Engineer: The target is a bacterial HicA family toxin, from a type II toxin-antitoxin system, and the binder is an antibody Fv.

Target sequence: MPWCESSPVARGKLRVLSGQEVCLILERHGFRRLRQRGSHIVMQGVSPAGKTTTVPVPNHKELRTGTLLSIIRQSGVPRSEFEERPRRVEYRGEVPLRR

Starting design: VH: QVQLVQSGAEVQKPGASVKVSCKASGYTFTGNLINWVRQATGQGLEWMGWMRIDYGPTGYAQKFQGRVTLTRNTSISTAYMELTSLRSEDTAVYYCATYDFSNKESGWVFAYWGQGTLVTVSS VL: DIQLTQSPSSLSASVGDSVTITCRASQGIDDLLAWYQQRPGKVPEVLIYAADKLQSGVPSRFSGSGSGTDFTLTISSLQPEDVATYYCQKYDPISSTFGQGTRLEIK

Folding the sequences together gives this model.
Amino acid sequence: MPWCESSPVARGKLRVLSGQEVCLILERHGFRRLRQRGSHIVMQGVSPAGKTTTVPVPNHKELRTGTLLSIIRQSGVPRSEFEERPRRVEYRGEVPLRR
Amino acid sequence: QVQLVQSGAEVQKPGASVKVSCKASGYTFTGNLINWVRQATGQGLEWMGWMRIDYGPTGYAQKFQGRVTLTRNTSISTAYMELTSLRSEDTAVYYCATYDFSNKESGWVFAYWGQGTLVTVSS
Amino acid sequence: DIQLTQSPSSLSASVGDSVTITCRASQGIDDLLAWYQQRPGKVPEVLIYAADKLQSGVPSRFSGSGSGTDFTLTISSLQPEDVATYYCQKYDPISSTFGQGTRLEIK
């Protein structure tokens, strides 16, 4: 499938992300920052079901996996947006061809 | 620079329908919401509904439920508002509006407005 | 369904005056209130967001205050170009409401 820039890597592995990085991902999917409450940034968007969805994002340097999974569930943003890219290693003896 | 450009004025008879377009430029159309607001001559602003542009849901103010339909064509960055079963009290300027992406703290405030489309409904 | 009631419906004042327009929400809306200016023949323009934050490019003679249910817009040192109708708005991504408007005239 994505042959132009892809290589086989483990799929489904979540990235190590900060709260700010998570907010940027959410913003690409139509969420906006509503306010900051203590150590949390309150993000708000419209779910696929047409409801206002409010997602608190801890403003930490590194979010725990459970917290990130909760944000993914609450936001409805595709998990793939939070995963390591399939291709993270250098090409080893391989030249990308027209694919 | 964000710009919303609407289709031109319309004259319609009672019972007909009207479809107003709103073309966006100067920012990513996908992933944002478009709102529609109308204003009868000498009257206040009346929110009509919202649409998430890239996919998925729309919503309507209860007053317009059943008469308004919002659609879009993302390949040309254009949103549409259709109002059916027109009555003389639907004579108004119809606006599209959206948010300021560059000011992330402004939330859902309507920072950019189209120029407005006058729809006149007369017998 | 939240309603916003502005007071007064209209007012007349002189250049240099200070005026205050109020907006009352039927239920608490935190600070999710904006103020708009609509000059005659023009589209509405944002003045204030988040109840008290000034939009970029708006003169500092405009200010907002309040939270919860009671909000005010103050215009100090009125200028001739401030002739407009002013609207408050409760903003929410899927449900928005405008006040009925306050028409300001300059004597």

Numbering runs sequentially along each chain. Where does the antibody sit?

Analyst: On the end of a helix and the neighbouring strands and loops, roughly target residues 24 to 36 and 44 to 52. Heavy-chain CDR-H3 meets target E27, R32 and Q44, several binder residues gather around target V46, and light-chain D30 and D31 form salt bridges with target R35. All structures and outcomes here are computed, with no experiment to confirm them.

Engineer: What does heavy-chain W108Y do, in CDR-H3?

Analyst: The mutant ranks far worse than the starting design. The tryptophan lies against target R32, Q44 and G45 and hydrogen-bonds to Q44. With tyrosine the complex has no reliable predicted arrangement, so I can only infer that the smaller ring is a poor substitute for the indole.

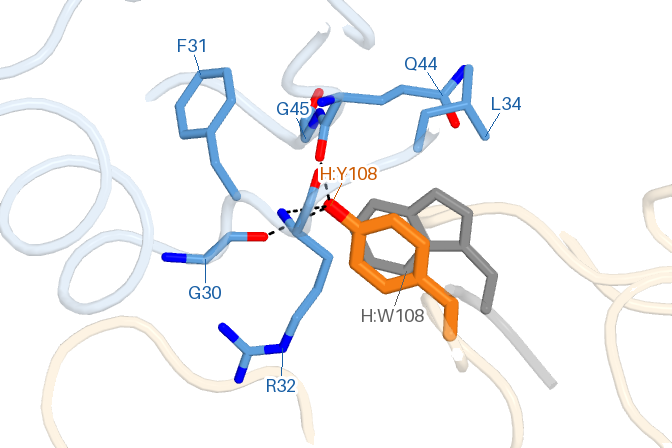
Heavy-chain W108Y near target R32, Q44 and G45, with the old side chain in gray, the new one in orange and target residues in blue. Throughout, dashed lines are the polar contacts of just the one model drawn; the text goes by what most predictions agree on, which may be fewer bonds.

Engineer: And aspartate at the same position, heavy-chain W108D?

Analyst: It is expected to be a much weaker binder, and again its placement is uncertain. Aspartate could in principle pair with target R32, but it is short and offers none of the indole's flat surface, which probably matters more here. The starting design remains the running best.

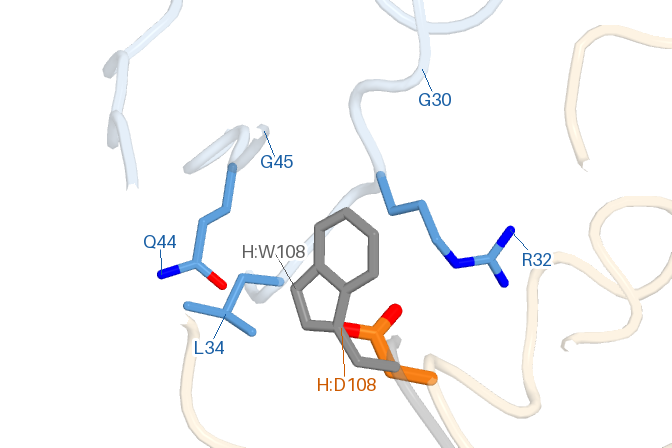
Heavy-chain W108D laid onto the earlier design's pose, with target R32, Q44 and G45.

Engineer: How does heavy-chain P57T in CDR-H2 fare?

Analyst: This mutant is predicted to bind much more tightly and becomes the running best. Proline rests against target G50. Threonine instead sits against target P48 and hydrogen-bonds to its backbone, and heavy-chain R52 also gains contact with P48. Proline cannot donate a hydrogen bond, so threonine plausibly suits this loop by offering a donor along with a small packing surface.

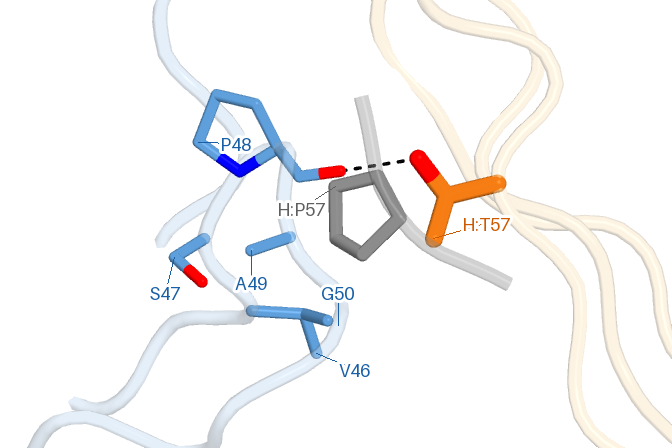
Heavy-chain P57T beside target P48, A49 and G50.

Engineer: With T57 carried forward, what about heavy-chain W108F?

Analyst: It ranks worse than the running best. Phenylalanine still lies against target R32 and Q44, but loses both the contact with G45 and the hydrogen bond to Q44. That suggests an aromatic ring does only part of the job, with tryptophan adding reach and a polar NH.

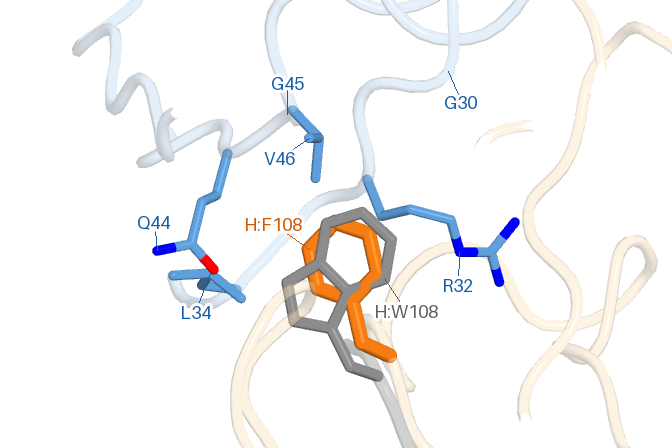
Heavy-chain W108F with target R32, Q44, G45 and V46.

Engineer: What happens with heavy-chain L33K, in CDR-H1?

Analyst: The edit is predicted to be strongly deleterious. In the running best, leucine only grazes target V46, and with lysine no dependable binding arrangement emerges. A likely reason is that a charge is costly to bury beside a nonpolar valine.

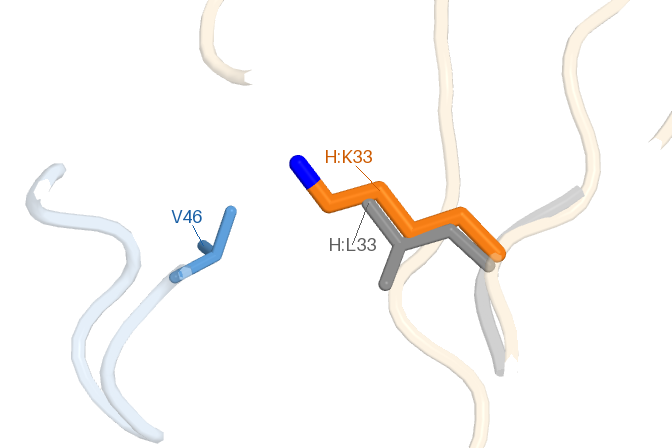
Heavy-chain L33K laid onto the earlier design's pose, beside target V46.

Engineer: And heavy-chain E105D, in CDR-H3?

Analyst: That is predicted to be neutral, so the running best stands. Glutamate and aspartate both make only marginal contact with target R33 and L34. The charge is preserved, and shortening a side chain so loosely engaged seems to cost nothing.

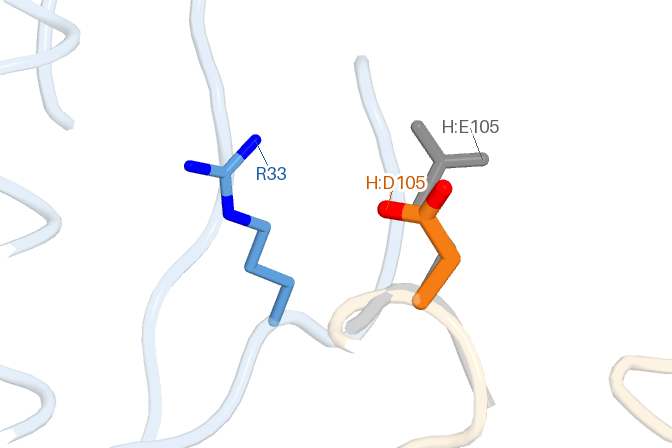
Heavy-chain E105D near target R33.

Engineer: What does heavy-chain T57A do?

Analyst: It makes a poorer predicted binder. Alanine merely brushes target P48 and G50, the hydrogen bond to the P48 backbone disappears, and heavy-chain R52 loses its contact with P48. So threonine's advantage appears to come from its own side chain, beyond simply replacing proline.

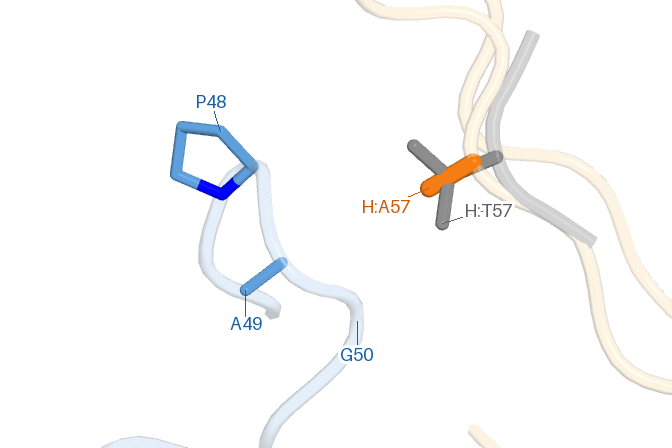
Heavy-chain T57A with target P48, A49 and G50.

Engineer: How about light-chain I94N, in CDR-L3?

Analyst: The mutant is predicted to bind more weakly. Asparagine trades isoleucine's packing on target V46 for a hydrogen bond to target T52, which light-chain P93 now touches too. Heavy-chain T57 shifts its packing from target P48 to A49, heavy-chain Y99 loses target R32, and heavy-chain G107 loses its backbone hydrogen bond with target R33. The new polar contact apparently cannot repay the lost nonpolar cover and these wider changes.

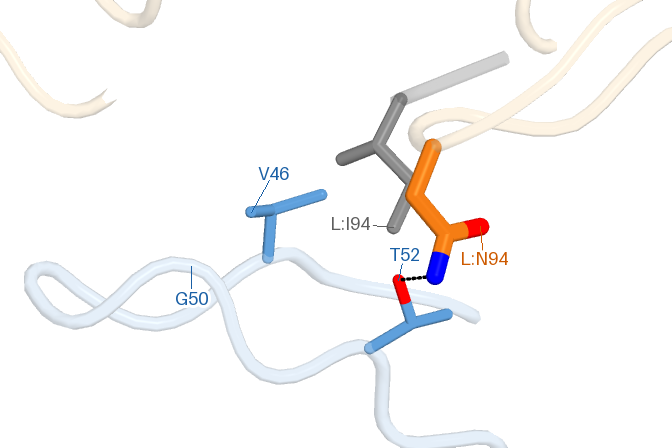
Light-chain I94N with target V46, G50 and T52.

Engineer: What about heavy-chain L33F?

Analyst: It ranks better and is the new running best. Phenylalanine settles against target V46, which leucine hardly reaches. Light-chain D31 also gains packing on target R35, and light-chain I94 on target T52. Taken with the lysine mutant, this suggests that the space beside V46 suits a large nonpolar side chain.

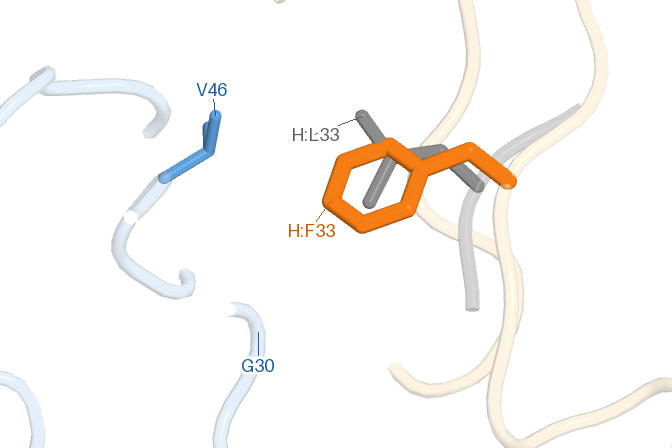
Heavy-chain L33F with target G30 and V46.

Engineer: On top of heavy-chain L33F/P57T, what does heavy-chain G31Y in CDR-H1 do?

Analyst: It is expected to be a stronger binder and takes over as the running best. Glycine has no lasting contact with the target, whereas tyrosine lies against target R28 on the helix. Aromatic rings pair well with arginine's flat, charged end and its aliphatic stem. This probably outweighs the losses: heavy-chain K104's packing on target E27, a salt bridge from heavy-chain E105 to target R33, and light-chain D31's packing on target R35.

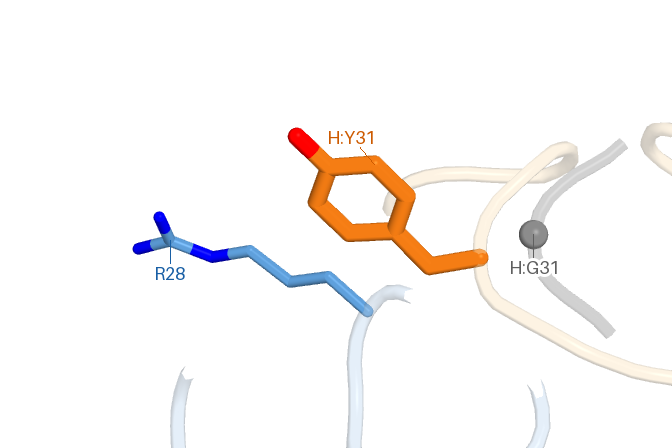
Heavy-chain G31Y beside target R28.

Engineer: And heavy-chain Y55R, in CDR-H2?

Analyst: That mutant is a far poorer predicted binder. The tyrosine rests on target P48, a favorable pairing of aromatic and proline rings. The arginine version cannot be placed on the target with confidence. Losing the ring may be responsible, as may adding positive charge near an arginine-rich target.

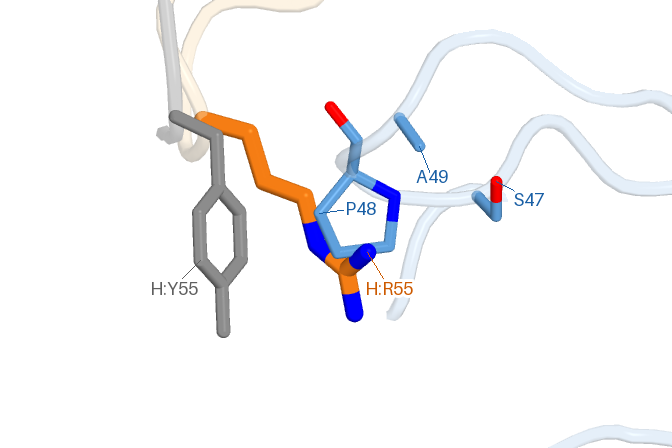
Heavy-chain Y55R laid onto the earlier design's pose, with target S47, P48 and A49.

Engineer: What does heavy-chain W108Y do now that the running best carries G31Y/L33F/P57T?

Analyst: It again ranks far worse. This time there is a structure to read: tyrosine lies against target R32 and Q44 and hydrogen-bonds to the backbone of target G30, R32 and Q44. However, the packing on target G45 goes, heavy-chain T57 no longer packs on target P48, and light-chain I94 loses target T52. Extra hydrogen bonds do not seem to replace the indole's fit, though the contacts don't fully explain why tyrosine suffers more than phenylalanine.

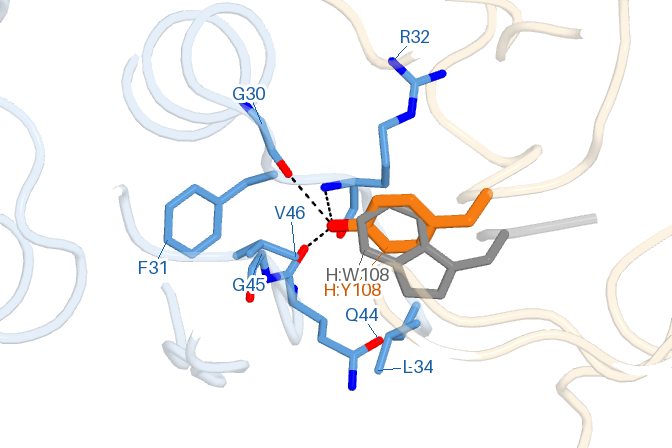
Heavy-chain W108Y with target G30, R32, Q44 and G45.

Engineer: How does heavy-chain F101E in CDR-H3 fare?

Analyst: It ranks about the same and is not carried forward. Phenylalanine only skims target E27 and R32, and glutamate only skims R32, while heavy-chain K104 regains its packing on E27. Tolerance of so different a side chain suggests that this position contributes little to the interface.

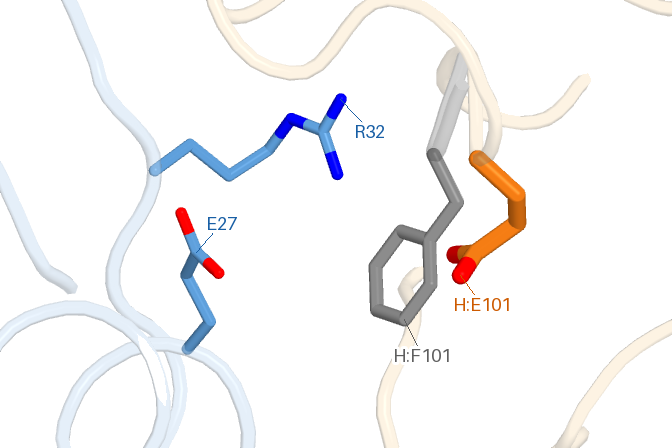
Heavy-chain F101E near target E27 and R32.

Engineer: What about heavy-chain G107A, in the same loop?

Analyst: The edit is predicted to be deleterious. Glycine's backbone hydrogen-bonds to target R32 and to the backbone of target R33. Alanine gains contact with target L34 but loses those bonds. Even a methyl group may keep the loop from the shape or close approach that they require.

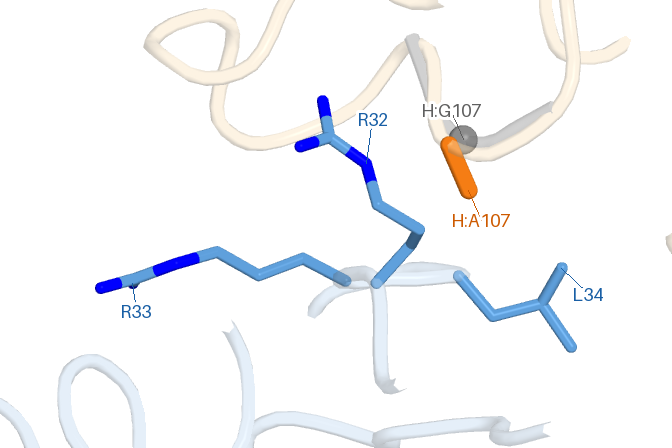
Heavy-chain G107A with target R32, R33 and L34.

Engineer: And heavy-chain G107W?

Analyst: It is predicted to bind far more weakly. Tryptophan lies against target R32, but glycine's hydrogen bonds are again lost, and the neighbouring heavy-chain W108 stops packing on target Q44. Added bulk here seems to disturb the loop more than any new contact can offset.

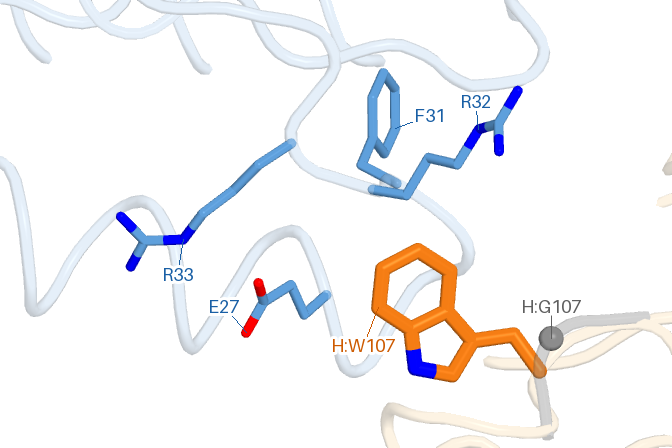
Heavy-chain G107W, with the old binder laid onto the new pose, near target E27, F31, R32 and R33.

Engineer: Which design is best overall?

Analyst: The one with heavy-chain G31Y/L33F/P57T and an unchanged light chain. It ranks far better than the starting design, and its interface is predicted with confidence.

Final design: VH: QVQLVQSGAEVQKPGASVKVSCKASGYTFTYNFINWVRQATGQGLEWMGWMRIDYGTTGYAQKFQGRVTLTRNTSISTAYMELTSLRSEDTAVYYCATYDFSNKESGWVFAYWGQGTLVTVSS VL: DIQLTQSPSSLSASVGDSVTITCRASQGIDDLLAWYQQRPGKVPEVLIYAADKLQSGVPSRFSGSGSGTDFTLTISSLQPEDVATYYCQKYDPISSTFGQGTRLEIK

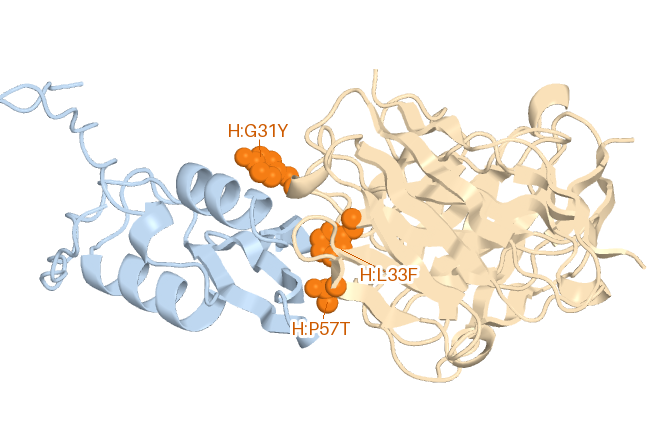
The whole final complex, with the target in pale blue, the binder in pale orange and the side chains that differ from the start as orange spheres.

Engineer: So what does this target want from a binder?

Analyst: Along the target's R32 strand, the predictions favor tryptophan at heavy-chain 108, spanning target R32, Q44 and G45, and glycine at heavy-chain 107 for backbone hydrogen bonding. Around target V46 they favor nonpolar side chains, with phenylalanine at heavy-chain 33 and isoleucine at light-chain 94. Target P48 is best met by tyrosine at heavy-chain 55 and threonine at heavy-chain 57, and target R28 by tyrosine at heavy-chain 31.

The final model also keeps heavy-chain W50 on target V46, heavy-chain R52 bonded to the target backbone, and salt bridges from heavy-chain K104 to target E27 and light-chain D31 to target R35, though no mutant tests these. Heavy-chain 101 and 105 tolerate the edits tried. The predictions argue against charged or polar side chains beside target V46, arginine at heavy-chain 55, added bulk at heavy-chain 107, and trading the heavy-chain W108 indole for something smaller.